The target is a protease inhibitor I42 family protein from Desulfovibrionaceae.

Target sequence: MLFCNGCGMFGLGGPGDVVEQLGYGDKSARVTLEPGETLRLVVRDPGDGGYVFSGTVFDPKVLDLIKVYDEDPETAMLGDFGARHFIFRALRGGETDVVIKIERPGQTPEEYQRQPVTVE

Starting minibinder sequence: MKRFKFKFENPDSPGEIGVTVHVNFDPNDPSSAMLTVEPDDPSDGPAVAYAASDLPEDITEDNLEEIAREYAERFRASQ

This is the structural model for those sequences.
Amino acid sequence: MLFCNGCGMFGLGGPGDVVEQLGYGDKSARVTLEPGETLRLVVRDPGDGGYVFSGTVFDPKVLDLIKVYDEDPETAMLGDFGARHFIFRALRGGETDVVIKIERPGQTPEEYQRQPVTVE
Amino acid sequence: MKRFKFKFENPDSPGEIGVTVHVNFDPNDPSSAMLTVEPDDPSDGPAVAYAASDLPEDITEDNLEEIAREYAERFRASQ
């Protein structure tokens, strides 16, 4: 077969695809990536309890964190404190959890969210 | 990007733990800053990353090593 579905010899779903995972609430299902794919993990701000984000834990052999940016809250929406976007690039086959930590200043950081990721 | 290497004694095991702190800081775009602590030996744990808003507001090109050392020590204390 010299082509597939009329698009010649090019593969389908190559590197650079973006997988979006909205975190908050239910336990996140495992996300599967191919090497070179991007994961955009969206984590809601922990709110008005005095908590702030306090580091993001991951296996750097499996994922590379390439960008983090904050989305401001919608000011007309009660209970919306914004979100943080974590842009990961899958590097090689393996498994890691991405653990988002939060803390109140002066207190021990605690796990806020855990996203299991498989790269294959 | 700047890299700073630190070594610490680990009270729970013989020898030293080595970490490399990667600091990405652009004075013309401070909001893009990111700091990552990565153990030199993967068996000493995963990496931990911090975004610009999690770093000290007084960060400059002149105090990057001081800040890197602080976060390396936080990594050590969390072990």

All structures and binding outcomes here are computed predictions, and none has been measured in the laboratory.

## Step 1: Met34 to Gln

Swapping binder Met34 to Gln, in strand 3, ranks lower than the parent sequence, the best design so far, which is therefore kept. Methionine lies against target Leu65 and Ile66, whereas glutamine keeps Leu65, hydrogen bonds to its backbone and loses Ile66. The new bond apparently does not make up for placing a polar amide on this hydrophobic patch.

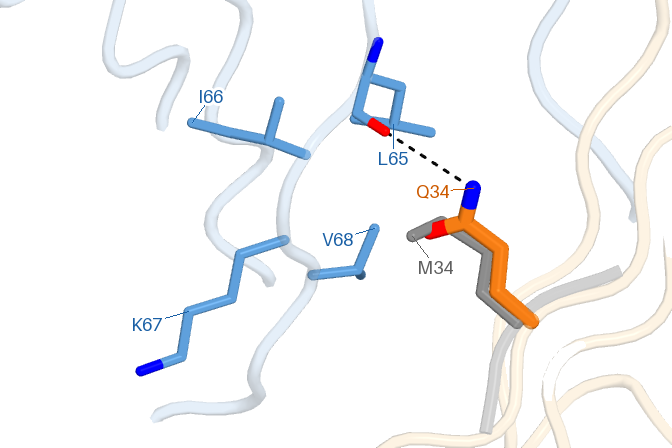
Binder Met34 to Gln, with the old side chain in gray, the new one in orange, and target Leu65, Ile66, Lys67 and Val68 in blue. These views use one predicted model apiece and draw its polar contacts as dashes; the text goes by what most predictions agree on, which may be fewer bonds.

## Step 2: Tyr50 to His

Changing Tyr50 to His, in binder strand 4, is predicted to weaken binding. Tyrosine rests on target Ser54 and Gly55, and histidine trades that packing for a hydrogen bond to the Ser54 backbone. Binder Val48 also loses touch with target Gly55. Glycine leaves the face of a strand exposed, and the smaller, more polar ring probably covers it less well.

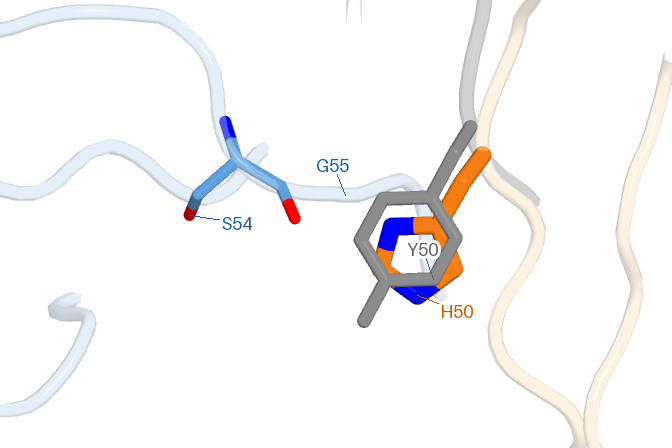
Binder Tyr50 to His, shown with target Ser54 and Gly55.

## Step 3: Asn10 to Ala

The swap of Asn10 to Ala, in a binder loop, comes out ahead in the prediction and becomes part of the parent sequence. Neither residue makes a lasting contact with the target, so the contacts do not explain the gain.

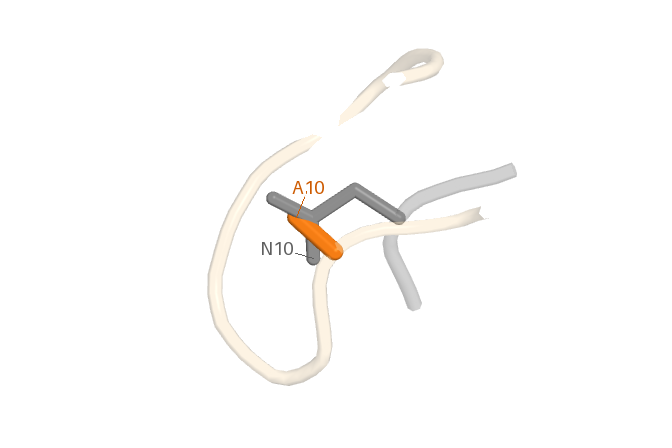
Binder Asn10 to Ala, with no target residue near enough to draw.

## Step 4: Tyr50 to Ser

With the swap of binder Tyr50 to Ser, the design ranks far lower and can no longer be placed reliably on the target. Serine is too short to cover target Ser54 and Gly55 as tyrosine does, which suggests that the ring is an important anchor.

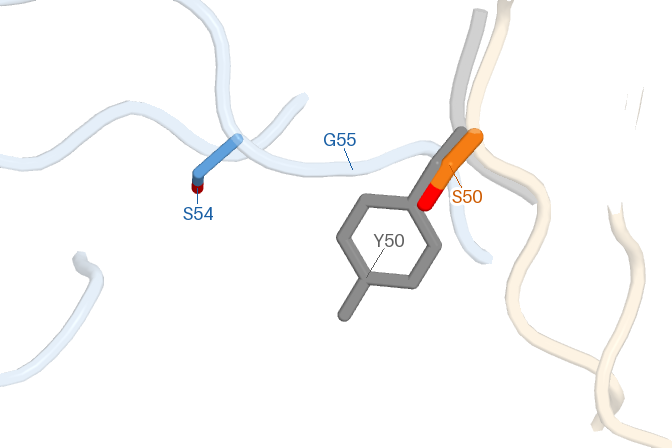
Binder Tyr50 to Ser, beside target Ser54 and Gly55.

## Step 5: Ala49 to Ile

Changing Ala49 to Ile, in binder strand 4, puts the design far behind in the prediction. Alanine forms a backbone hydrogen bond with the backbone of target Thr56, as paired β-strands do, and touches target Phe58. The variant has no dependable binding position, possibly because its branched side chain holds the strands apart.

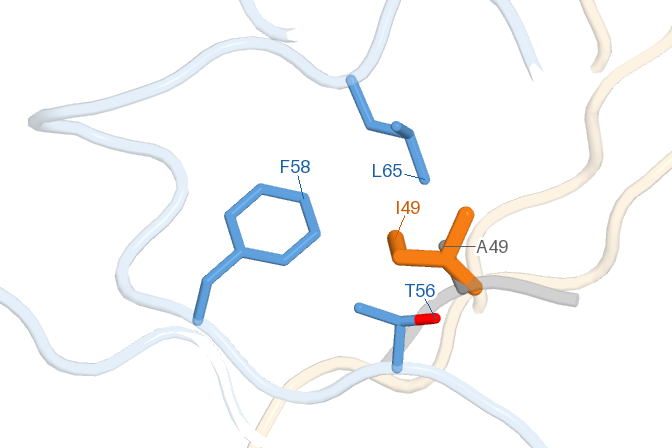
Binder Ala49 to Ile, with target Thr56, Phe58 and Leu65.

## Step 6: Ala49 to Leu

A large loss of binding is predicted for binder Ala49 to Leu. Where alanine sits against target Thr56 and Phe58, leucine leaves the arrangement of the complex uncertain. Leucine branches farther from the backbone than isoleucine, so their shared problem is more likely size than branching position.

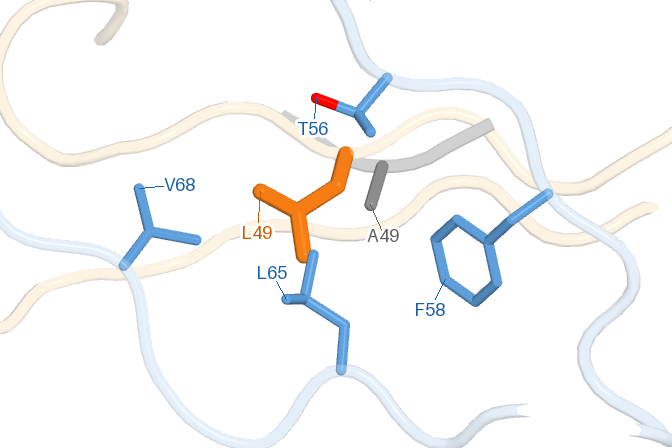
Binder Ala49 to Leu, with target Thr56, Phe58, Leu65 and Val68.

## Step 7: Tyr50 to His with Ala10

Binder Tyr50 to His, now made in the parent sequence carrying Ala10, again ranks lower. As before, a hydrogen bond to the backbone of target Ser54 replaces packing over Ser54 and Gly55. Binder Val48 loses no contact this time, which points to the ring itself as the likely source of the penalty.

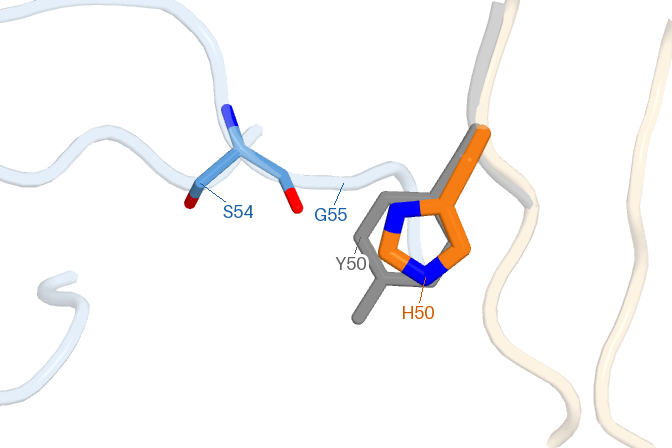
Binder Tyr50 to His, next to target Ser54 and Gly55.

## Step 8: Met34 to Leu

Swapping binder Met34 to Leu is predicted to strengthen binding, and Leu34 joins Ala10 in the parent sequence. Just before the swap, methionine contacts target Leu65 and Lys67, whereas leucine meets Leu65, Ile66 and Val68, all hydrophobic. Elsewhere, binder Asp54 gains contact with target Phe53, and binder Ala49 loses contact with target Phe58. Taken with the glutamine result, this suggests that a compact, nonpolar side chain suits the patch better than a flexible or polar one.

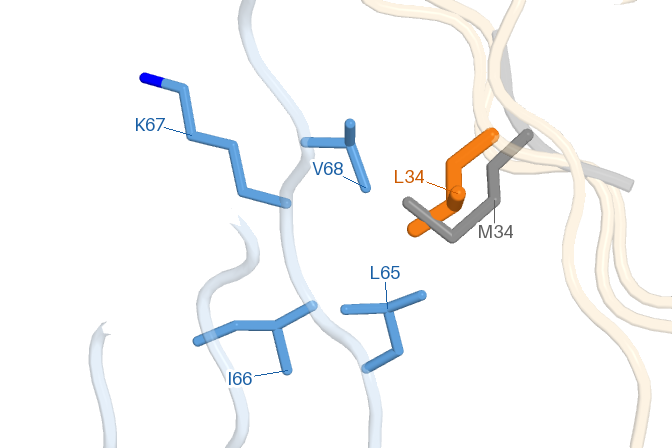
Binder Met34 to Leu, with target Leu65, Ile66, Lys67 and Val68.

## Step 9: Tyr50 to Phe

Binder Tyr50 to Phe comes out about level in the prediction, and the parent sequence keeps tyrosine. Phenylalanine covers the same target residues, Ser54 and Gly55. The hydroxyl thus appears dispensable, with the six-membered aromatic ring supplying what histidine and serine lack.

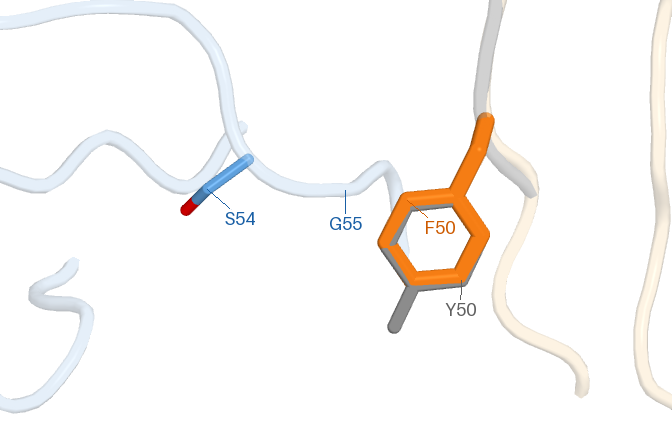
Binder Tyr50 to Phe, shown with target Ser54 and Gly55.

## Step 10: Ala51 to Val

The swap of Ala51 to Val, in binder strand 4, ranks far lower. Alanine sits against target Val68, while the valine variant yields no trustworthy model of the complex. As at binder position 49, there may be little room for more than a methyl group.

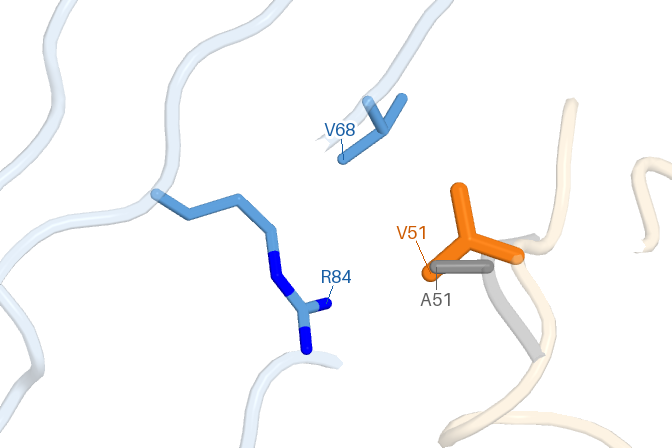
Binder Ala51 to Val, with target Val68 and Arg84.

## Step 11: Asn63 to Gln

Changing Asn63 to Gln, in a binder loop, leaves the design behind in the prediction. Neither residue steadily engages the target. Binder Leu34 picks up target Lys67 and binder Glu38 loses target Pro60, but these indirect shifts do not clearly explain the result.

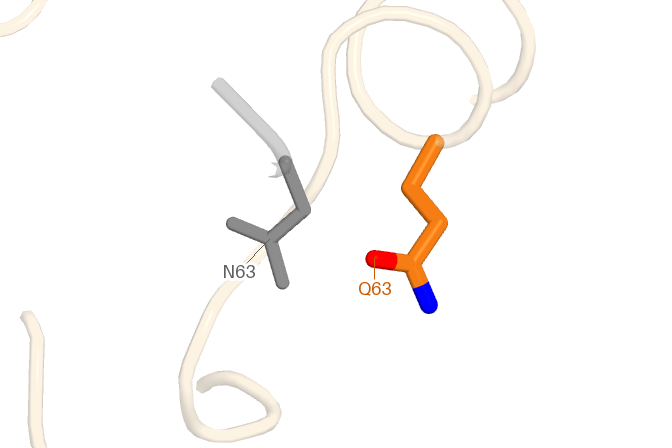
Binder Asn63 to Gln, with the old binder overlaid on the new pose and no target residue close enough to show.

## Step 12: Arg76 to His

Predicted binding is essentially unchanged by Arg76 to His, in the binder's helix, and the swap is not kept. Neither side chain has a persistent partner on the target, consistent with a position outside the interface.

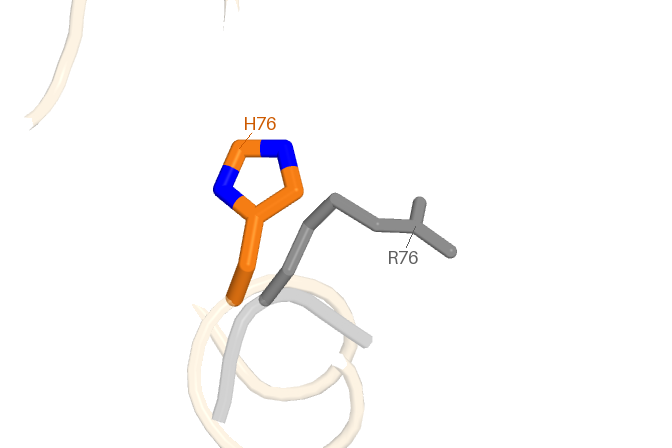
Binder Arg76 to His, with no target residue within drawing range.

## Step 13: Val48 to Ile

Swapping Val48 to Ile, in binder strand 4, ranks about the same, so valine stays. Both residues lie against target Gly55 and Val57. Side chains alternate between the faces of a strand, which may be why binder position 48 has room for isoleucine while its neighbor, position 49, does not.

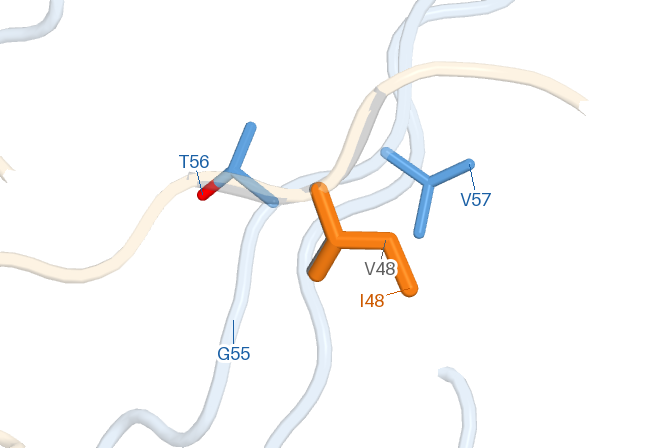
Binder Val48 to Ile, with target Gly55, Thr56 and Val57.

## Step 14: Lys7 to Glu

The charge reversal Lys7 to Glu, in binder strand 1, makes no clear difference to the ranking and is not carried forward. Neither residue holds a contact with the target. Binder Ala49 regains its contact with target Phe58, without evident benefit.

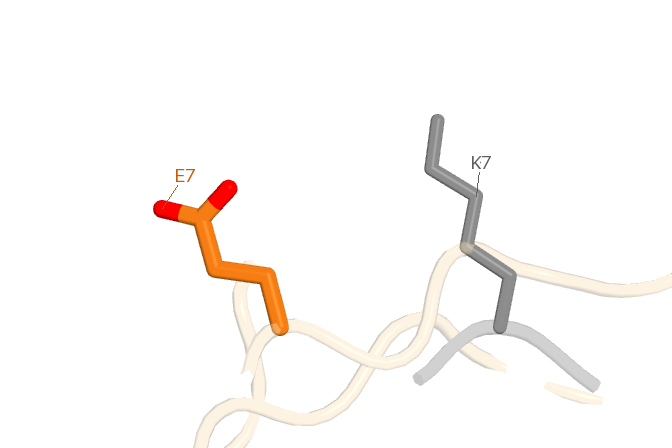
Binder Lys7 to Glu, with the old binder superposed on the new pose and no target residue near enough to draw.

## Step 15: Arg74 to Lys

With Arg74 to Lys, in the binder's helix, the prediction is roughly even, and arginine is retained. Arginine forms a salt bridge with target Glu103, whereas lysine keeps the charge but finds no stable partner. Binder Val48 also loses target Gly55. The salt bridge therefore seems to contribute little, as is common for exposed ion pairs competing with water.

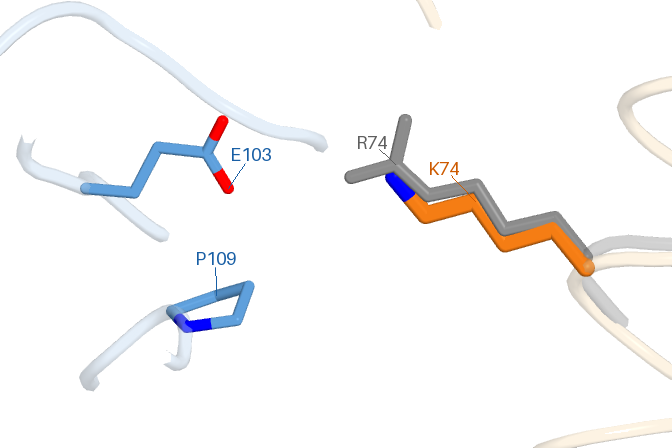
Binder Arg74 to Lys, with target Glu103 and Pro109.

## Step 16: Tyr50 to Gly

Binder Tyr50 to Gly is predicted to weaken binding greatly. The packing over target Ser54 and Gly55 disappears, binder Val48 loses target Gly55, and binder Asp54 loses target Phe53. Removing the ring, perhaps together with glycine's added flexibility, appears to loosen the surrounding interface.

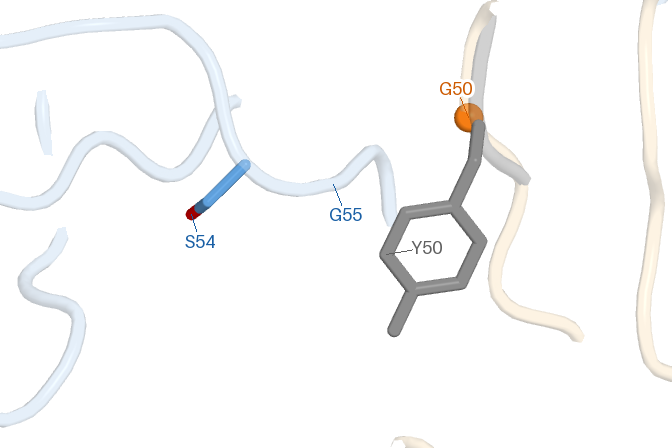
Binder Tyr50 to Gly, beside target Ser54 and Gly55.

## Step 17: Ala47 to Tyr

Changing Ala47 to Tyr, in binder strand 4, drops the design far lower in the ranking. Alanine shares a backbone hydrogen bond with target Phe58 and nestles against Phe58 and Pro60. With tyrosine, the binder's placement becomes uncertain, plausibly because the bulky ring obstructs the close approach that strand pairing needs.

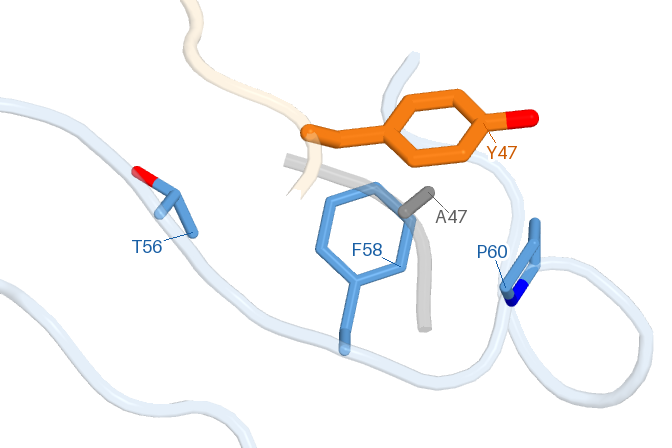
Binder Ala47 to Tyr, with target Thr56, Phe58 and Pro60.

## Step 18: Ala49 to Glu

The swap of binder Ala49 to Glu comes out far behind in the prediction. Alanine pairs with the backbone of target Thr56, while glutamate gives no reliable bound arrangement. Burying a charge may add a cost, but since isoleucine and leucine also rank far lower, excess size is the simplest inference.

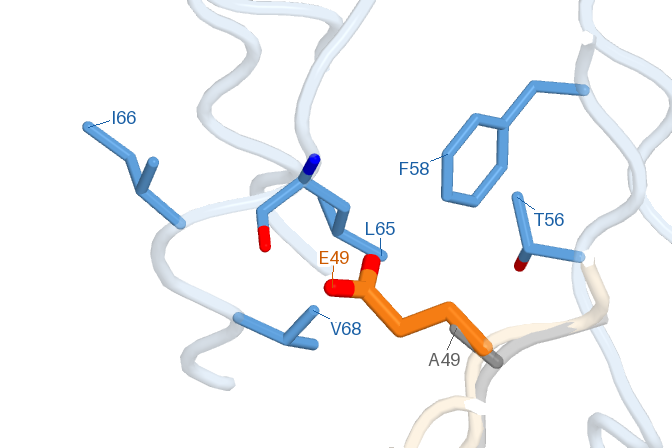
Binder Ala49 to Glu, with the variant overlaid on the earlier design's pose and target Thr56, Phe58, Leu65, Ile66 and Val68 drawn.

## The resulting design

The best design overall carries Asn10 to Ala and Met34 to Leu, and it ranks far higher than the starting binder. Its interface is predicted with confidence.

Final sequence: MKRFKFKFEAPDSPGEIGVTVHVNFDPNDPSSALLTVEPDDPSDGPAVAYAASDLPEDITEDNLEEIAREYAERFRASQ

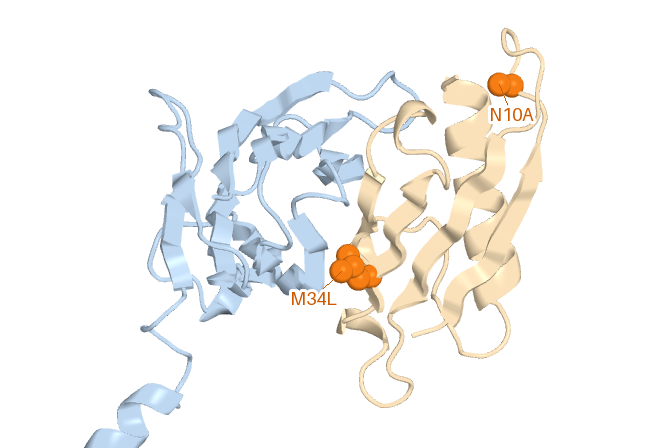
The whole final complex, with the target in pale blue, the binder in pale orange and the changed side chains, Ala10 and Leu34, as orange spheres.

## What this target wants from a binder

The predictions favor a binder strand that pairs with the target's backbone, through binder Ala47 at target Phe58 and binder Ala49 at target Thr56. Along this strand, small and larger side chains alternate. Binder positions 47, 49 and 51 favor alanine, and every larger residue tried there ranks far lower. Between them, position 48 accepts valine or isoleucine against target Gly55 and Val57, while position 50 favors tyrosine or phenylalanine over target Ser54 and Gly55. On binder strand 3, leucine is the best residue tried at position 34, where it meets target Leu65, Ile66 and Val68.

Around this core, binder Ser53 and Asp54 form a hydrogen bond and a salt bridge, respectively, with target Arg84. Binder Glu38 touches target Pro60, and binder Pro46 touches target Val57. No swap tests these positions, so their importance is unknown. The salt bridge from binder Arg74 to target Glu103 appears optional, and alanine is favored over asparagine at binder position 10 for reasons the contacts do not reveal.

The predictions argue against enlarging the alanines of the pairing strand, shrinking or removing the ring at binder position 50, and trading nonpolar packing at position 34 or 50 for a hydrogen bond.